# Nanobody variants against an ArnR1-like winged helix-turn-helix protein

The target is an ArnR1-like winged helix-turn-helix domain-containing protein from Criblamydiaceae.

Target sequence: MGKDTKDTKFMLALYDMANERGDIYMPISRYEVGKKIALQDRGVNAICKLLVQANFIRKEDEELVYLTEHGFSLVKNLRKLS

Starting nanobody, numbered sequentially: DVQLVESGGGLVQAGGSLGLSCAASGTLSSLNYMGWYRQAPGKQREMVATSDSGGTTFYADSAKGRFTISRDNAKNTVYLQMNSLKPEDTAVYYCNYIEFRPGEEMQNYWGQGTQVTVSS

Computed backbone of the complex, before any changes:
């Protein structure tokens, strides 16, 4: 399934964690997202680099990332395919 | 693999218009994004406009109201119409294709870029 890849798991987990806090665009620790999907920090950093480059997420600082509207569209599309 | 063939670009006076096109060849994934990013000298590459495979569009704030992205799924081609161009729009514009396939990590393809220069 498309949502089983590490990059799509990261996007979905980021959304879920931000949504739980009442704001889907809430900055969340990328390493806490990684922990939820059982991904080591090095893997988290590599995935985030690709997602930032594609403008699906943005960095707030060295640890915090948040969804863009573009990234939210990806989450919605991934949910439809699953 | 997907190959991107982009065209357009050039020199235009401020206030003018310019169109870009980018055709993707190969078998496209059912979930994908096509569009343009740009990079001005000394700046990071930034999204200008994208369209997902369903036709939903996204624009950077700097592009809203002046640029229009459109997509022809029959030709796997995306177009960027740029109106009311300003000198600050001067940049290399890169066609971008992002795809998601089952069991595969995201794949991100870039064109070679085309120069857009807006003179005052």
């Amino acid at each position: 399934m498309g949502k089983d890849t590490k990059d799509t798991k990261f996007m979905l987990a980021l959304y879920d964690m931000a949504n739980e806090r009442g704001d889907i665009y809430m900055p969340i620790s990328r390493y806490e997202v990684g922990k939820k999907i059982a991904l080591q920090d090095r893997g988290v950093n590599a995935i985030c680099k690709l997602l930032v480059q594609a403008n699906f997420i943005r960095k707030e600082d060295e640890e915090l990332v948040y969804l863009t509207e573009h990234g939210f569209s990806l989450v919605k599309n991934l949910r439809k395919l699953s | 693999d997907v190959q991107l063939v982009e065209s357009g670009g050039g020199l235009v006076q401020a206030g003018g218009s310019l169109g870009l096109s980018c055709a993707a060849s190969g078998t496209l994934s059912s979930l994908n994004y096509m569009g343009w990013y740009r990079q001005a000298p000394g700046k990071q590459r930034e999204m200008v406009a994208t369209s997902d495979s369903g036709g939903t569009t996204f624009y950077a704030d700097s592009a809203k109201g002046r640029f229009t992205i459109s997509r022809d799924n029959a030709k796997n081609t995306v177009y960027l119409q740029m109106n009311s161009l300003k000198p600050e729009d001067t940049a290399v514009y890169y066609c971008n294709y992002i795809e998601f396939r089952p069991g595969e990590e995201m794949q991100n393809y870039w064109g070679q870029g085309t120069q857009v220069t807006v003179s005052s």

Every structure and binding outcome described here is computed rather than measured.

## 1. Y33L

The starting design is the first template. Its CDR1 residue Tyr33 lies against target Phe56, His70 and Leu74 and hydrogen-bonds to Ser73, Asn77 and the Leu74 backbone. With Y33L, the nanobody is predicted to bind far worse. Leucine keeps Phe56 and His70, but it is shorter and has no hydroxyl, so the lost hydrogen bonds are a likely cost.

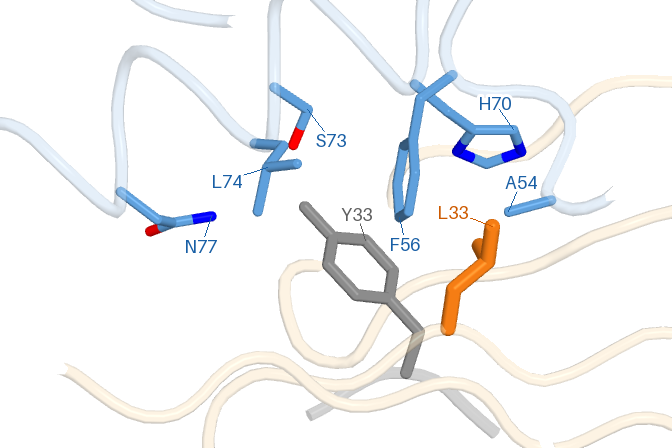
Y33L, with the old side chain gray, the new one orange, and target residues including Phe56, His70, Ser73 and Asn77 blue. Each close-up shows one of several predicted models, with close polar atoms joined by dashes; the text follows the consensus of the predictions, so the two can differ.

## 2. Y33L and G54D

The same replacement of Tyr33 is paired with G54D in CDR2, where the glycine has no lasting hold on the target. This variant is far inferior by the score, and the model cannot place it reliably. Y33L already hurts alone, so the aspartate's share is unclear.

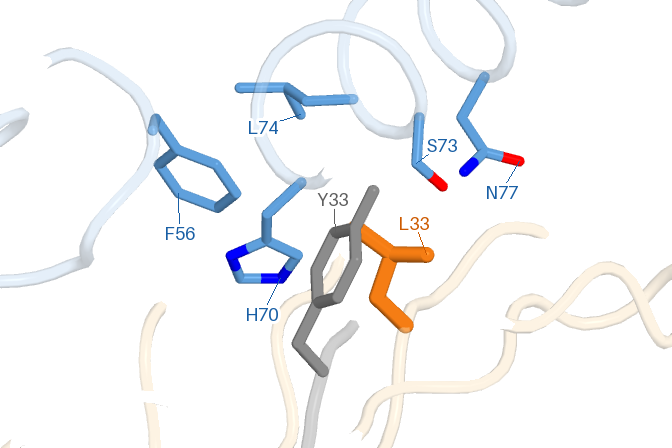
Y33L near target Phe56, His70 and Asn77.

## 3. Y33W, F58Y and F100Y

Three nanobody aromatics change: the hydrogen-bonding Tyr33, Phe58 against target Glu69, His70 and Ser73, and CDR3's Phe100 against target Thr8, Phe56 and Leu74. By the model, binding becomes far less likely. No dependable complex emerges. Each replacement is larger, so crowding is plausible, though I cannot say where.

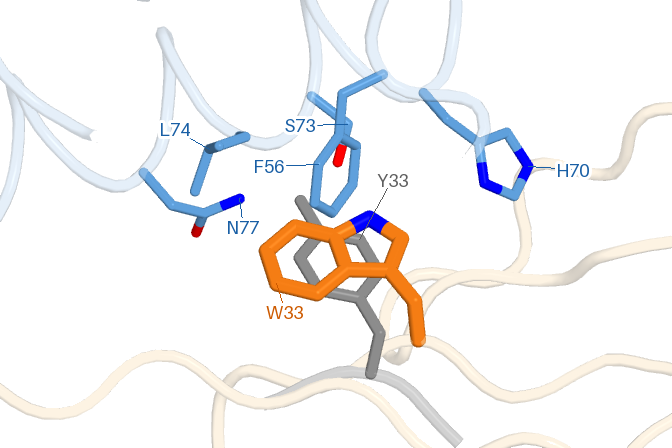
Y33W near target Phe56, His70 and Leu74.

## 4. N108V

Asn108 in CDR3 only grazes target Gln53 and Ala54. Replacing it leaves the score about level, and the template stays. Valine makes no persistent contact, suggesting that the asparagine contributes little.

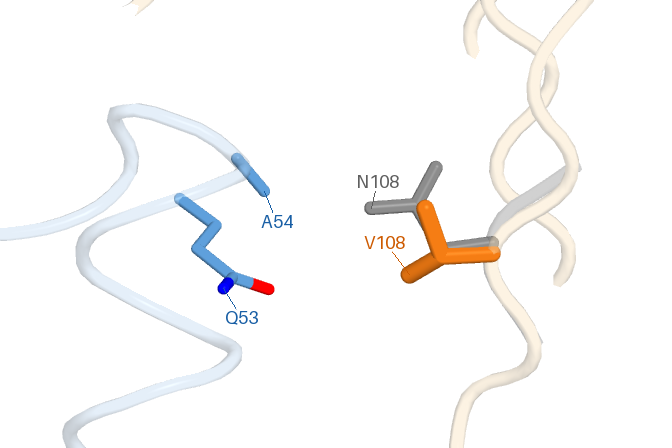
N108V beside target Gln53 and Ala54.

## 5. Y33L and E105G

Tyr33 again gives up its place by target Phe56 and His70, this time alongside a change to CDR3's Glu105, which brushes target Thr5, Lys6 and Asp7. The pair is predicted to bind better and becomes the template.

Leu33 touches Phe56 and His70 as in variant 1, so E105G makes the difference between those variants. Glycine makes only faint contacts, but it may relieve repulsion from target Asp7 or let the loop settle. Nanobody Thr50 and Asp52 gain hydrogen bonds to target Asn55 and His70 respectively, while framework Tyr37 switches its backbone partner from target Ala54 to Gln53.

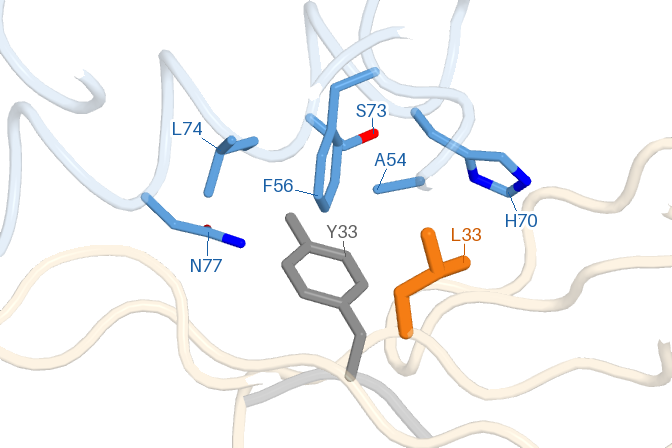
Y33L among target Phe56, His70, Ser73 and Asn77.

## 6. L33Y, E104I and G105P

Leu33, against target Phe56 and His70, reverts to tyrosine, while two CDR3 residues skimming the target around Thr5, Glu104 and Gly105, also change. Predicted binding is essentially unchanged, and the template is retained. Tyr33 recovers its hydrogen bonds, but the Thr50 and Asp52 bonds just gained disappear. These look like alternative networks, with the loop changes possibly affecting the balance.

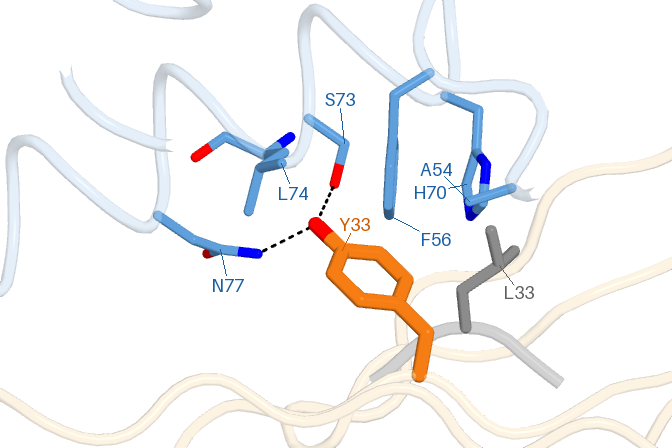
L33Y with target Phe56, His70, Ser73 and Asn77.

## 7. S29A and L33Y

Here the reversion of Leu33 comes with a change to CDR1's Ser29, which has no regular target partner. The combination is expected to hurt. Ala29 stays out of contact, and Tyr33 makes the same trade of hydrogen bonds as before. Those contacts do not explain the difference from variant 6, so loop conformation may matter.

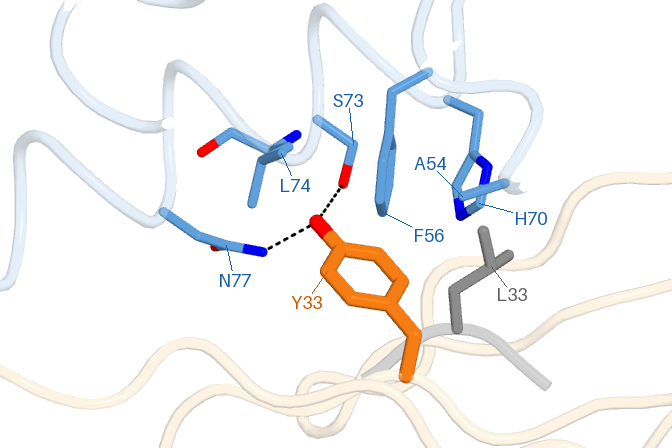
L33Y alongside target His70, Ser73, Leu74 and Asn77.

## 8. L31N, F100P and G103W

In the template, Leu31 rests on target Asn77, Phe100 contacts target Asp7, Phe56, Leu74 and Leu78, and Gly103 just reaches target Lys3 and Thr5. Changing all three is predicted to make binding far worse, and leaves the binding orientation uncertain. I suspect losing Phe100's ring from a hydrophobic patch, although proline and tryptophan could also distort CDR3.

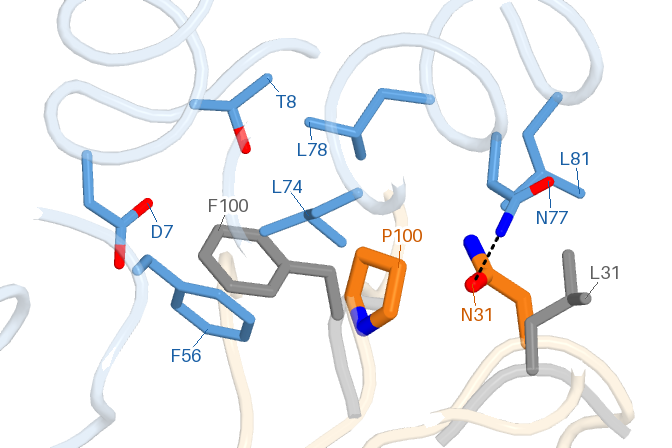
F100P and L31N near target Phe56, Leu74, Asn77 and Leu78.

## 9. L33Q, T57Q and F100Y

Leu33 and Phe100 both touch target Phe56, while CDR2's Thr57 lightly meets target His70. The variant replacing them is far inferior by the score. The nanobody sits differently: Gln33 hydrogen-bonds to His70, Gln57 loses touch, and Tyr100 lies against target Leu74, Leu78 and Leu81. Positions 33 and 100 both leave Phe56, which may suit their more polar side chains poorly.

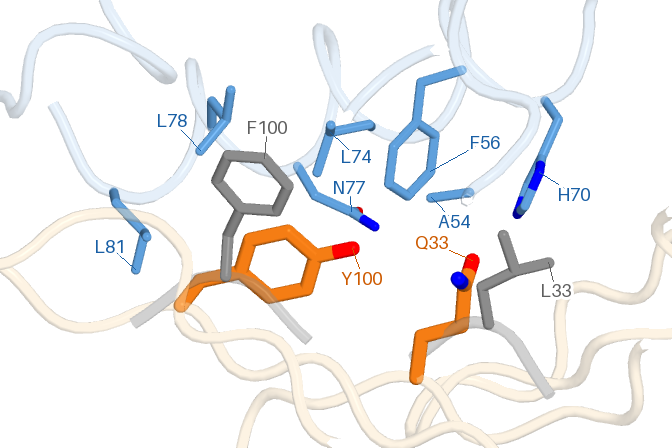
F100Y and L33Q with target Phe56, His70, Leu74 and Leu78.

## 10. T56S, I98T and P102V

Nanobody Thr56 leans on target Glu69 and His70, Ile98 covers target Ala54 and Phe56, and Pro102 has no stable contact. With these changes the design is more likely to bind, by the model, and becomes the template.

Ser56 makes lighter contact, Thr98 keeps Phe56, Val102 grazes target Leu81, and nanobody Phe100 gains target Leu51. Smaller side chains and a freer CDR3 may improve the seating, but no single change can take the credit.

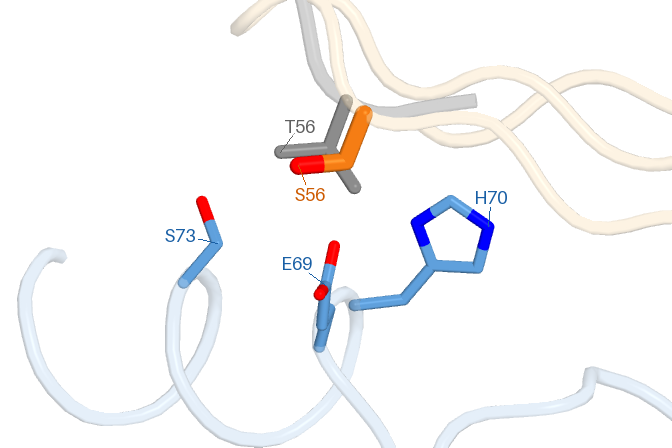
T56S beside target Glu69, His70 and Ser73.

## 11. S56Y, F58Q and N108R

The template's Ser56 brushes target Glu69 and His70, its Phe58 now lies against target Asn55 and Arg58, and its Asn108 grazes target Gln53. These changes are expected to hurt badly. Tyr56 hydrogen-bonds to Arg58 and Arg108 to Gln53, but Gln58 hardly engages, and the nanobody moves, taking Leu33 off target Phe56 and His70. The new bonds apparently cannot repay the lost packing.

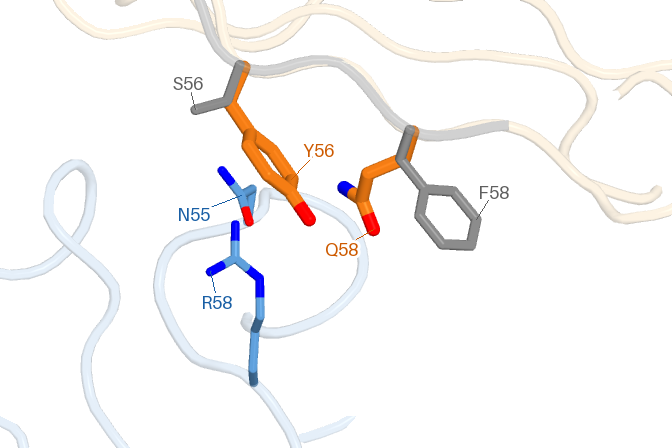
S56Y and F58Q near target Asn55 and Arg58, with the old binder laid onto the new pose.

## 12. L31I, G105A and N108K

Nanobody Leu31 contacts target Asn77, while Gly105 sits loosely by target Thr5, Asp7 and Thr8, and Asn108 by target Gln53. The variant is predicted to bind far worse. It has no trustworthy placement, and the modest original contacts do not reveal which change is responsible.

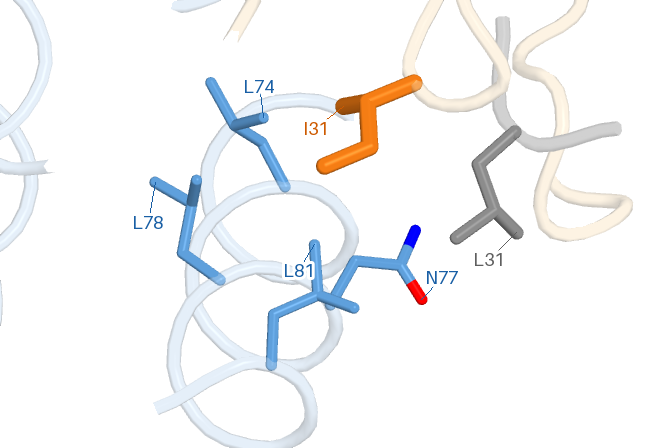
L31I near target Leu74, Asn77, Leu78 and Leu81.

## 13. L33H and T57N

This variant replaces Leu33, against target Phe56 and His70, and Thr57, at the edge of His70. By the model, it is much less likely to bind. Asn57 drifts out of contact. His33 hydrogen-bonds to His70 and reaches target Leu74 but leaves Phe56, and nanobody Asp52 releases His70. As with Gln33, a polar bond may be a poor exchange for covering Phe56.

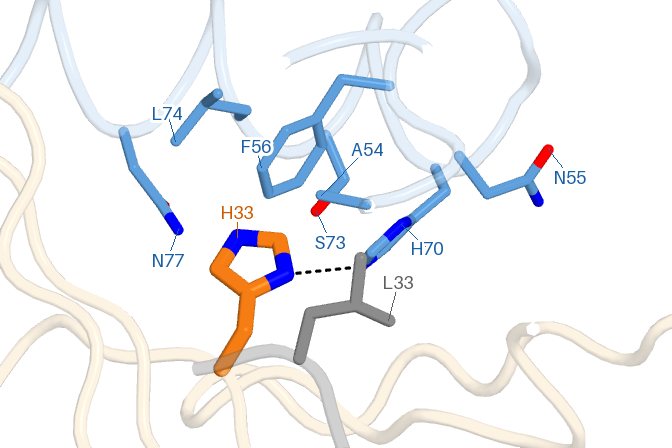
L33H among target Phe56, His70 and Leu74.

## 14. L31F

Leu31 in CDR1 rests only on target Asn77. Phenylalanine here is superior by the score, and this becomes the template. The ring keeps Asn77 and adds target Phe56, Ser73 and Leu74, probably filling space once occupied by Tyr33 while letting Asp52 keep its bond to His70. Nanobody Phe100 trades target Leu78 for Thr8, and Met106 gains target Leu51.

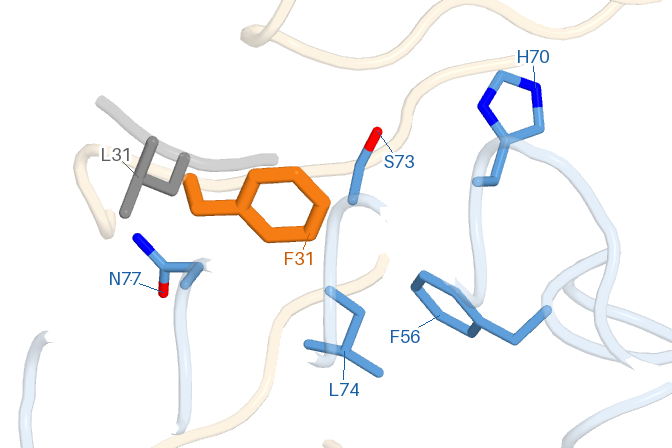
L31F with target Phe56, Ser73, Leu74 and Asn77.

## 15. T57N and G103E

Nanobody Thr57 and Gly103 make only glancing contact, with target His70 and Thr5 respectively. Changing them makes little difference to predicted binding, so the template stands. Both replacements remain peripheral. Tolerance of Asn57 here points toward His33 as the problem in variant 13.

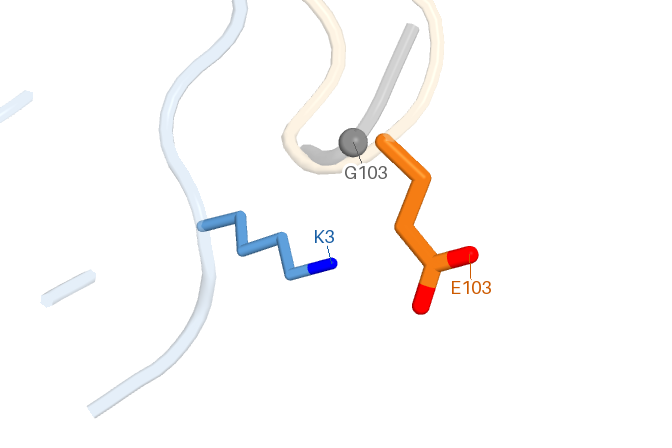
G103E near target Lys3.

## 16. F31L, L33Y and T98I

Three residues that touch target Phe56, namely Phe31, Leu33 and Thr98, return to their starting identities. The result is predicted to bind far worse. Leu31 retreats to target Asn77, Ile98 keeps Thr98's partners, and Tyr33 restores its hydrogen bonds while Thr50 loses target Asn55 and Asp52 its bond to His70. Undoing L31F probably accounts for part of the loss.

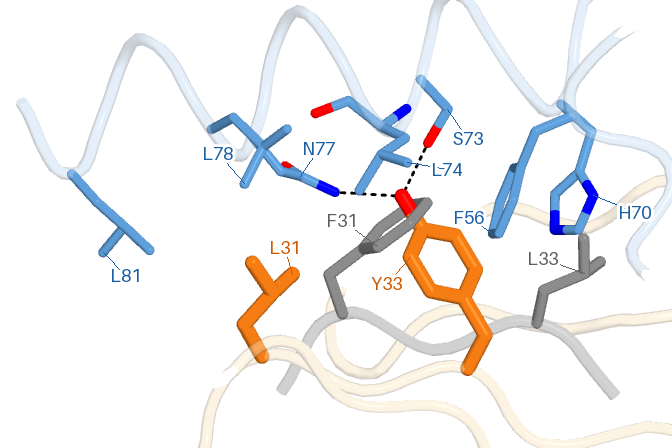
L33Y and F31L among target Phe56, His70, Leu74 and Asn77.

## The resulting design

Variant 14 is the best overall, carrying L31F, Y33L, T56S, I98T, P102V and E105G. It is predicted to bind far better than the start, with a confidently modelled interface.

Final sequence: DVQLVESGGGLVQAGGSLGLSCAASGTLSSFNLMGWYRQAPGKQREMVATSDSGGSTFYADSAKGRFTISRDNAKNTVYLQMNSLKPEDTAVYYCNYTEFRVGEGMQNYWGQGTQVTVSS

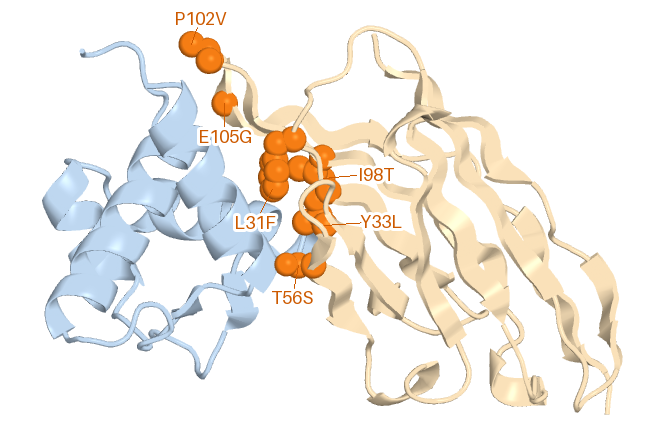
The final complex, with the target pale blue, the binder pale orange and side chains differing from the start as orange spheres.

## What this target wants

The predictions favor close, largely nonpolar cover of target Phe56 and neighboring Leu50, Leu51 and Leu74. The nanobody supplies it through aromatic Phe31 and Phe100, aliphatic Leu33, compact Thr98 and flexible Met106, whose backbone also bonds to target Asp7.

Around that core, the favored design uses short polar side chains: Thr50 bonds to target Asn55 and His70, and Asp52 to His70 and Ser73. Framework Tyr37, Arg45 and Trp110 hold target Gln53, while nanobody Phe58 lies against target Arg58.

Context matters, since Leu33 is favored only once Glu105 is replaced by glycine. The predictions argue against glutamine or histidine at 33 and against replacing Phe58 or Phe100, though these were tested only in combination. Above all, they discourage gaining hydrogen bonds at the expense of covering target Phe56.